# Shaping a nanobody against a PIN family toxin

The target is a putative toxin-antitoxin system toxin component of the PIN family, from a Solirubrobacterales bacterium.

Target sequence: MTLRALCDTNVLVSAFIAGGPPSRVIESSIEGRVELVLADPVLGELERVLNLKLGFEPERVRNITALLINISVAQIGAPTQPVEAITGDLDDDVVLACGVNAGVHVIVSGDRRHMLPVREHSGIRIISPQALLAELLGEQ

Starting nanobody (VHH): EVQLVESGGGLVQAGGSLGLSCSASGLTSSILAYGWYRQAPGKQREFVARIPKKGSAKYADTVKGRFTISRDNAKNTVYLQMNSLKPEDTAVYYCSSITRELELYWGQGTLVTVSS

Predicted structure:
């Protein structure tokens, strides 16, 4: 069974600007070892961060989002119901809600302040990119 | 950069077979995966098949058992063998590649027409 994963905005940003474990998660999705699920609120924030904060050319931003959509297995919209307060951060609560609505197995985050301390919500584990990569090796 | 050029499109009768190829040039050593997509008139481009450098090929449900993607790394070429063709397979077929830098490239496309 292939894990379905939803990455938060910072993991996706890191995959394209810093490399390392976040980019290896994306590579694992390309190779079919994990199924990437995209959330519209995360994609919207990604586009804003890449363009407005990091100054990426619009064409580069479009290529990044096209790649993510191309390799993903599902795209989930923003929650339409009030979002449960879990993490202490409204934006992170929206990400959790998207994960619940999409039925993902894991949410991938490097956020040690709000996301990682949750550990698990509604059967969804919140883990780091490094932890996901360790699981994908299947041996440890 | 990577450049992709498709070839092999044409007219074929239903039930027939057709092989497509796609030659990659440029920074080909960085390519992690090749793919094939198709776009029928008035429809969105849809996934057909992907073959990563590591791992198994993946296929859209609509083509499983009829189409085979393969790659020849020495020639920097990806192939799509299409068997048991149906009129519904009529489309422009696009080659794609994804690189280690996480960049997606597209070919210009090649037209496949399947007549009944």
């Amino acid at each position: 069974m292939t894990l379905r994963a939803l990455c938060d905005t910072n993991v996706l940003v890191s995959a394209f600007i810093a490399g390392g474990p976040p980019s290896r998660v994306i590579e694992s999705s390309i190779e079919g070892r994990v199924e990437l699920v995209l959330a519209d609120p995360v994609l919207g924030e990604l586009e804003r961060v890449l363009n407005l904060k990091l100054g990426f050319e619009p064409e580069r931003v479009r290529n990044i989002t096209a790649l993510l959509i191309n390799i993903s297995v599902a795209q989930i919209g923003a929650p339409t119901q009030p979002v449960e307060a879990i993490t202490g951060d409204l934006d992170d609560d929206v990400v959790l809600a998207c994960g619940v609505n999409a039925g993902v197995h894991v949410i991938v985050s490097g956020d040690r302040r709000h996301m990682l301390p949750v550990r698990e919500h509604s059967g969804i584990r919140i883990i780091s990119p490094q932890a996901l990569l360790a699981e994908l090796l299947g041996e440890q | 950069e990577v450049q992709l050029v498709e070839s092999g499109g044409g007219l074929v009768q239903a039930g027939g077979s057709l092989g497509l190829s796609c030659s990659a040039s440029g920074l080909t050593s960085s390519i992690l995966a090749y793919g094939w997509y198709r776009q029928a008139p008035g429809k969105q481009r849809e996934f057909v098949a992907r073959i990563p450098k590591k791992g198994s090929a993946k296929y859209a449900d609509t083509v499983k058992g009829r189409f085979t993607i393969s790659r020849d790394n020495a020639k920097n070429t990806v192939y799509l063998q299409m068997n048991s063709l149906k009129p519904e397979d009529t489309a422009v077929y696009y080659c794609s590649s994804i690189t280690r830098e996480l960049e997606l490239y597209w070919g210009q496309g090649t037209l496949v027409t399947v007549s009944s």

Numbering is sequential along each chain and follows no antibody scheme. The site lies on target helices, where nonpolar F16, I26, I30 and L67 are accompanied by charged E27, E31 and R60 and polar N63 and N70. The binder meets it with its three binding loops (CDR1, CDR2 and CDR3) and framework residue Y37. Nothing here is measured: all structures and outcomes are computed predictions.

1. Q: What do P52A in CDR2 and L102M in CDR3 do to the starting design?

A: Predicted affinity falls, so the start remains the running best. A52 still rests against target E31, while M102 keeps target F16 and I26 but trades A15 for L67. Neither change can be blamed alone.

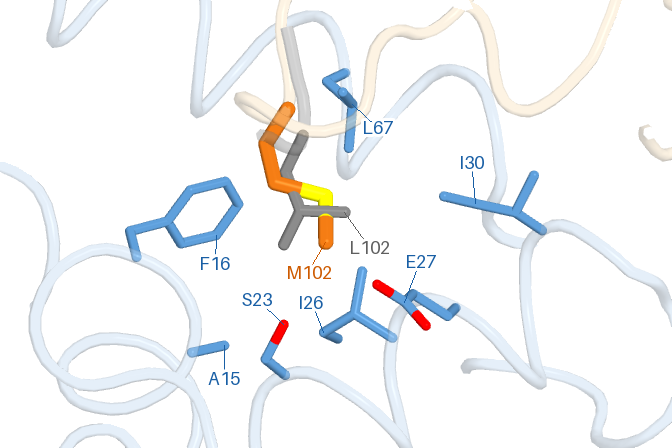
L102M near target A15, F16, I26 and L67, with the old side chain gray, the new one orange and target residues blue. Each close-up shows one of several predicted models, with close polar atoms joined by dashes; the description keeps to bonds found in a majority of the models.

2. Q: How does K58L in CDR2 fare with I98L in CDR3?

A: The variant scores far below the running best. Position 58 goes from grazing target V73 to lying against G32, and L98 keeps target I30 while adding L67. These contacts do not explain the loss.

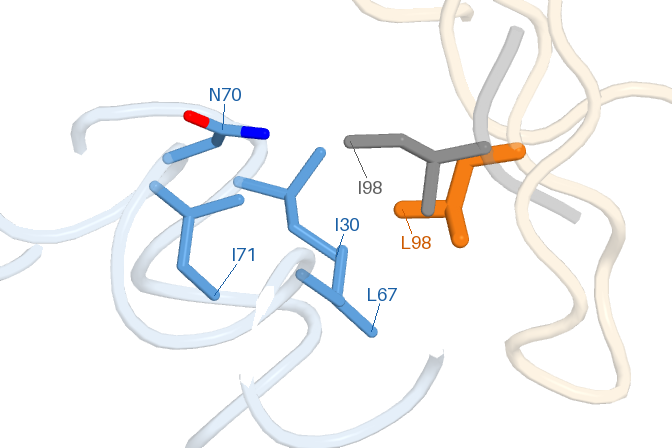
I98L beside target I30 and L67.

3. Q: What about R100K, which keeps a positive charge in CDR3?

A: It is predicted to bind better and becomes the running best. Lysine, like arginine, only brushes target E27, but the binder's L104 backbone gains a hydrogen bond to target N63. The benefit may come from how the loop settles.

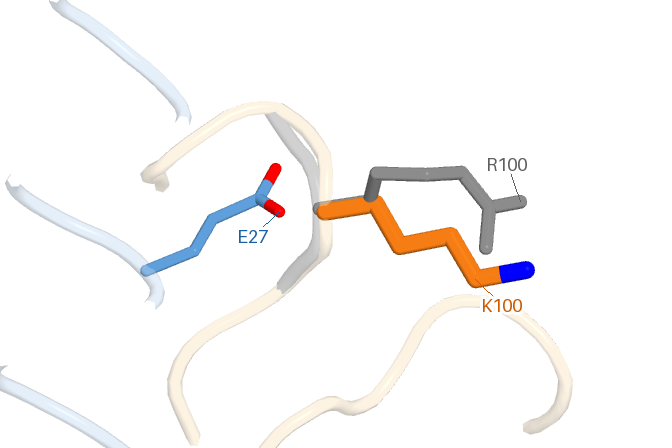
R100K beside target E27.

4. Q: What follows from A33L in CDR1 and K54S in CDR2?

A: There is a predicted gain, and both are carried forward. Leucine reaches target I30, which alanine hardly touched, and serine hydrogen-bonds to target E31 where lysine only leaned on it. Binder K100 gains a salt bridge to target E27 and binder Y37 a hydrogen bond to target N70, while binder R50 and I98 lose some packing. Either change could be responsible.

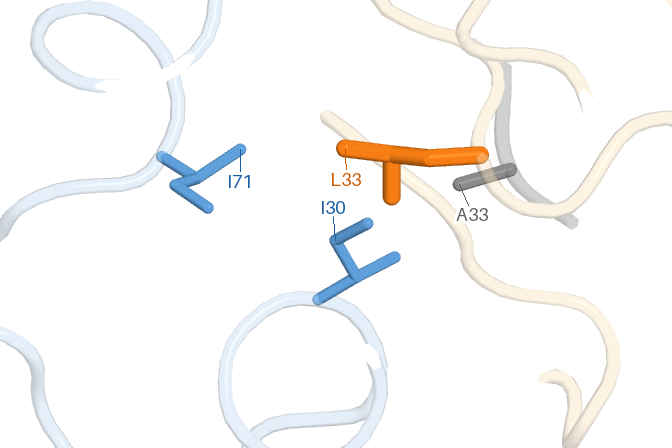
A33L near target I30 and I71.

5. Q: What happens with L32V in CDR1 plus L102K and L104E in CDR3?

A: The modelled interaction gets much weaker, and the binder can no longer be placed reliably. The leucines had covered a largely nonpolar surface including target F16, I26, I30 and L67. Burying charges there is probably costly, because they must give up their surrounding water.

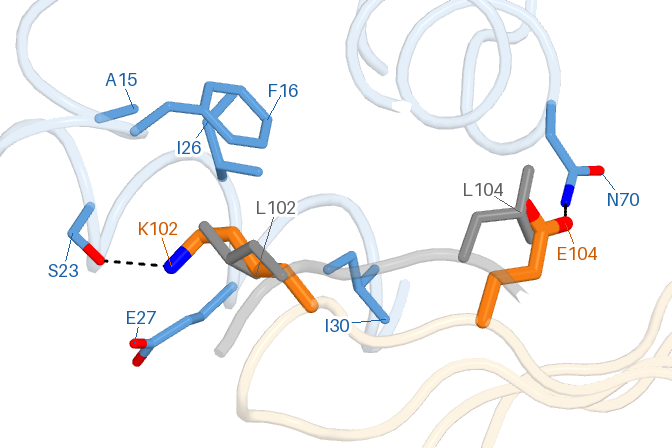
L102K and L104E with target F16, I26, I30 and N70.

6. Q: How do S29L, K53L and L102F, one in each loop, compare?

A: The variant scores above the running best and replaces it. F102 keeps leucine's contacts with target F16, S23 and I26, extends to E27 and I30, and hydrogen-bonds through its backbone to target R60. Position 53 gains a backbone hydrogen bond to target E31, while position 29 still makes no lasting contact. The broad ring is a plausible contributor, though it is not tested alone here.

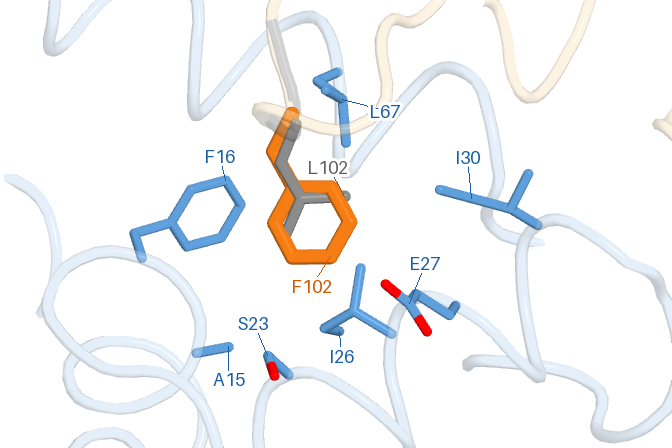
L102F among target F16, S23, I26, E27 and I30.

7. Q: What does F102I do by itself?

A: Predicted affinity falls sharply. Isoleucine picks up target L67 but loses I30 and the bond to R60. Hydrogen bonds from binder S54 to target E31 and from binder L104 to target N63 also go. A flat ring seems to seat the loop better than a smaller, branched side chain.

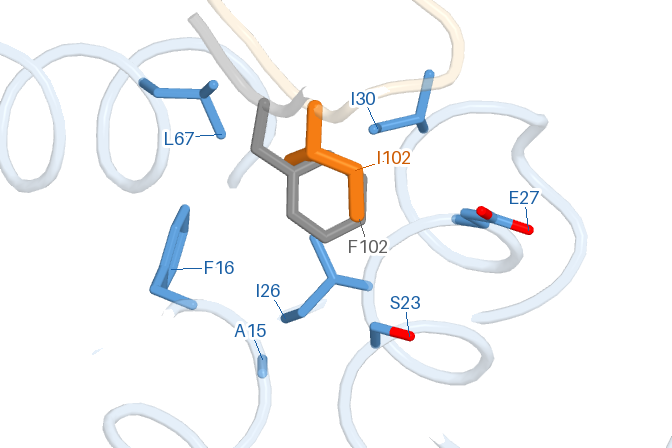
F102I among target F16, I26, I30 and L67.

8. Q: What comes of combining S54G, I98A and K100R?

A: The result is a large predicted loss. Glycine has no hydroxyl to offer target E31, and alanine only skims target L67, where isoleucine sat firmly. R100 forms salt bridges with target E27 and E31, but CDR3 loses its backbone bonds to target R60 and N63. The added charge pairing apparently cannot compensate.

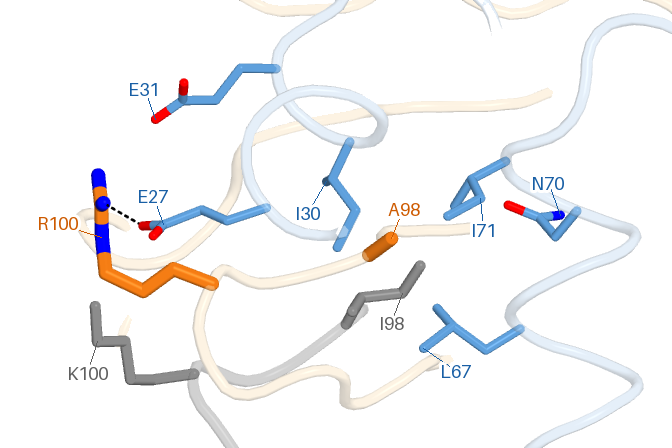
I98A and K100R with target E27, E31 and L67.

9. Q: Does L53V in CDR2 make a difference?

A: Predicted affinity is about unchanged, and L53 stays. Backbone hydrogen bonds from binder positions 53 and 54 to target E31 disappear, which suggests that they contribute little.

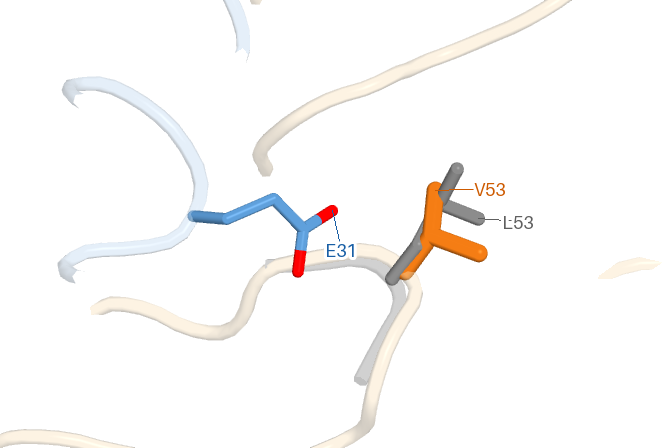
L53V beside target E31.

10. Q: What is the effect of L104K?

A: The variant is predicted to bind far worse. Leucine lay against target A66 and L67, with its backbone bonded to N63, whereas lysine yields no dependable binding arrangement. As in variant 5, charge seems ill suited to this nonpolar patch.

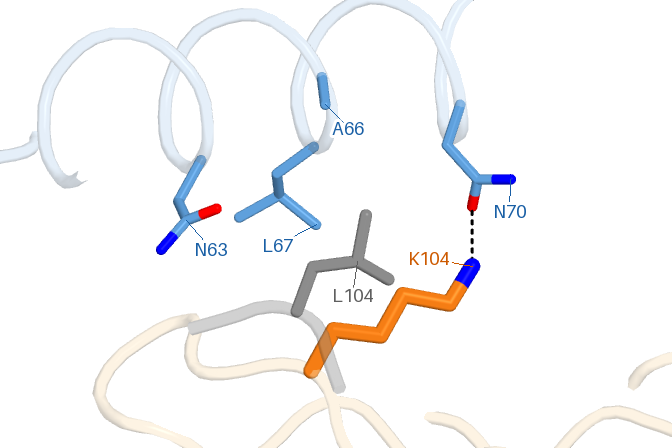
L104K with target N63, A66 and L67.

11. Q: And L104Y at the same position?

A: It scores below the running best. Tyrosine keeps leucine's contacts and adds packing and a hydrogen bond with target N70, so the contacts leave the loss unexplained. The patch may prefer a smaller, wholly nonpolar side chain.

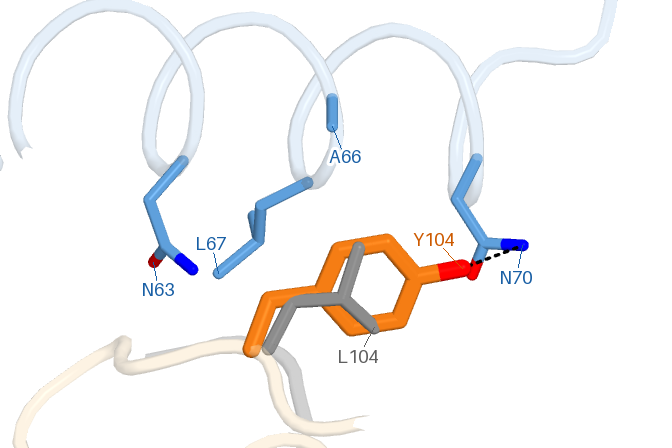
L104Y with target N63, A66, L67 and N70.

12. Q: Where do L33M, S54N and F102R lead?

A: They bring a large predicted loss. M33 adds target I71, and N54 bonds only to the backbone of target E31. R102 pairs with target E27 and bonds to the A15 backbone, but gives up target S23, I30 and R60. Trading the ring for a charge may outweigh the new contacts, though the other changes could share the blame.

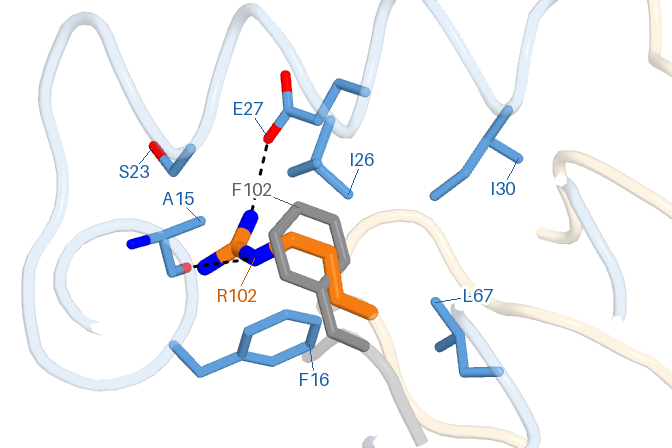
F102R among target A15, F16, I26 and E27.

13. Q: How does the binder respond to L33F with E101N and F102W in CDR3?

A: The modelled interaction gets far weaker. F33 adds target E31, the N101 backbone bonds to target R60, and W102 swaps target S23 for L67. Meanwhile binder L32 leaves target I30, and binder Y37 loses its bond to target N70. The larger rings may push neighbouring residues out of place.

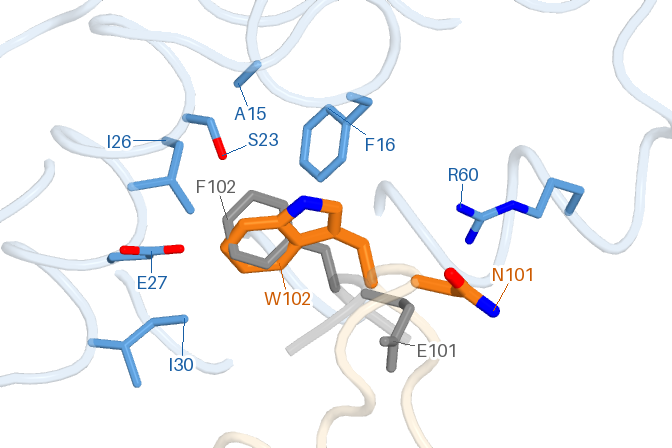
F102W and E101N with target F16, I26, I30 and R60.

14. Q: What if R50N in CDR2 joins F102L and L104W?

A: Predicted affinity falls steeply. The shorter N50 loses arginine's hydrogen bond to the target N70 backbone. L102 gains target A15 but lets go of S23, E27, I30 and R60, and W104 touches target N70 but loses the bond to N63. Any of these could matter.

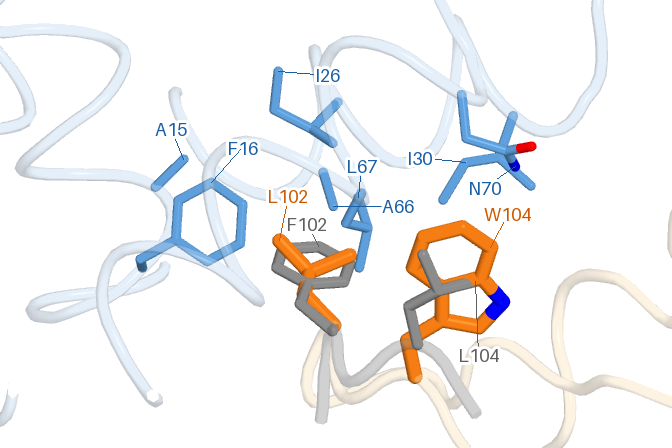
F102L and L104W with target F16, I26, A66, L67 and N70.

15. Q: What does P52R do in CDR2?

A: It scores far below the running best. Proline rested on target E31. Arginine also reaches target G32 and bonds to the backbone of I30 and E31, but binder S54 stops hydrogen-bonding to target E31 altogether. Proline's rigidity may hold the loop so that the serine can engage.

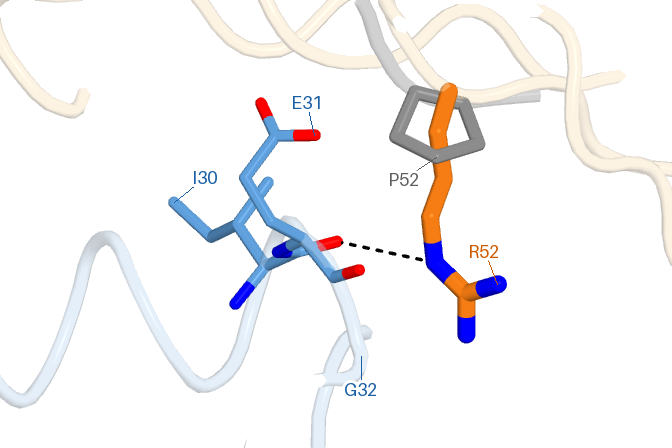
P52R beside target I30, E31 and G32.

16. Q: How about an uncharged side chain there, with P52Q?

A: This too is predicted to bind much worse. Glutamine still touches target E31, but binder S54 again loses its bonds there, and binder F102 loses its bond to target R60. This points to loop shape more than charge.

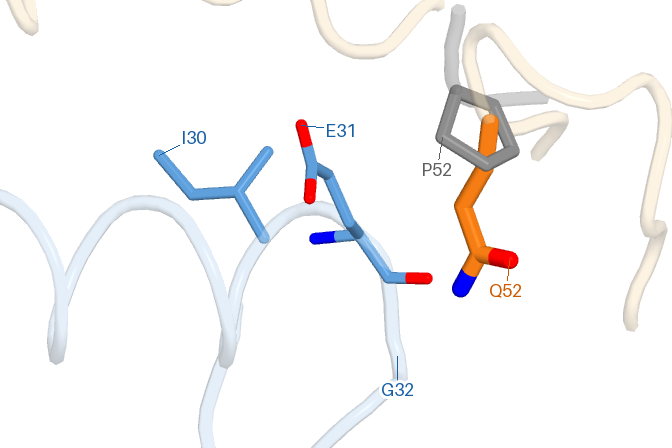
P52Q beside target I30, E31 and G32.

17. Q: What does I98L do on its own?

A: The modelled interaction gets much weaker. Leucine meets target L67 as isoleucine did, but binder F102 slips off target I30, and the CDR3 backbone bonds to target R60 and N63 vanish. Isoleucine's branch next to the backbone may brace the loop, which would also fit variants 2 and 8.

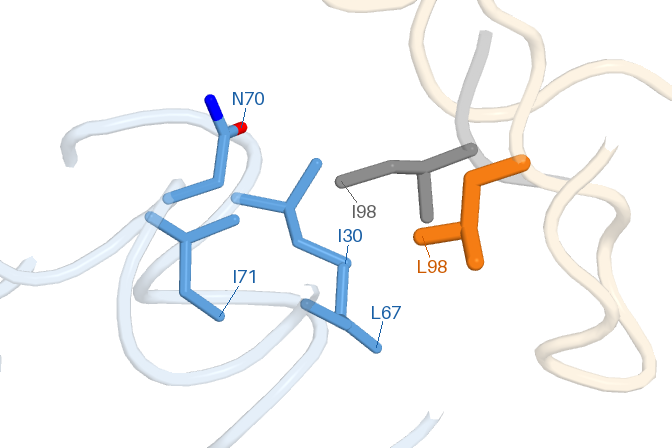
I98L near target I30, L67, N70 and I71.

The overall best is variant 6, which carries S29L, A33L, K53L, K54S, R100K and L102F. It is predicted to bind far better than the start, with a confidently modelled interface.

Final sequence: EVQLVESGGGLVQAGGSLGLSCSASGLTLSILLYGWYRQAPGKQREFVARIPLSGSAKYADTVKGRFTISRDNAKNTVYLQMNSLKPEDTAVYYCSSITKEFELYWGQGTLVTVSS

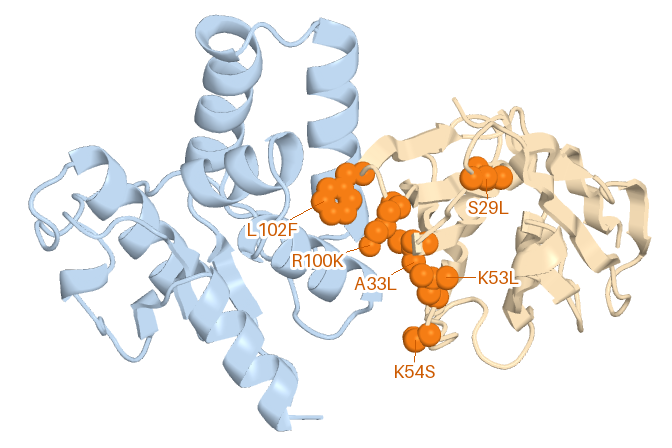
The final complex, with the target pale blue, the binder pale orange and side chains that differ from the start as orange spheres.

The predictions favor a closely fitted nonpolar core in CDR3: phenylalanine at 102 across target F16, I26 and I30, isoleucine at 98 against target L67, and leucine at 104 on target A66 and L67. From CDR1, L32 and L33 help cover target I30.

Around that core, they favor polar partners: K100 for target E27, S54 for target E31, and Y37 and R50 for target N70. Proline at 52 appears to support CDR2, while the CDR3 backbone bonds to target R60 and N63. Binder position 53 accepts leucine or valine.

The predictions argue against charge at 102 or 104, large rings at 104, and replacing P52, I98 or F102, even with similar residues. On this target, a new contact seems to be worth little if it disturbs how the loops sit.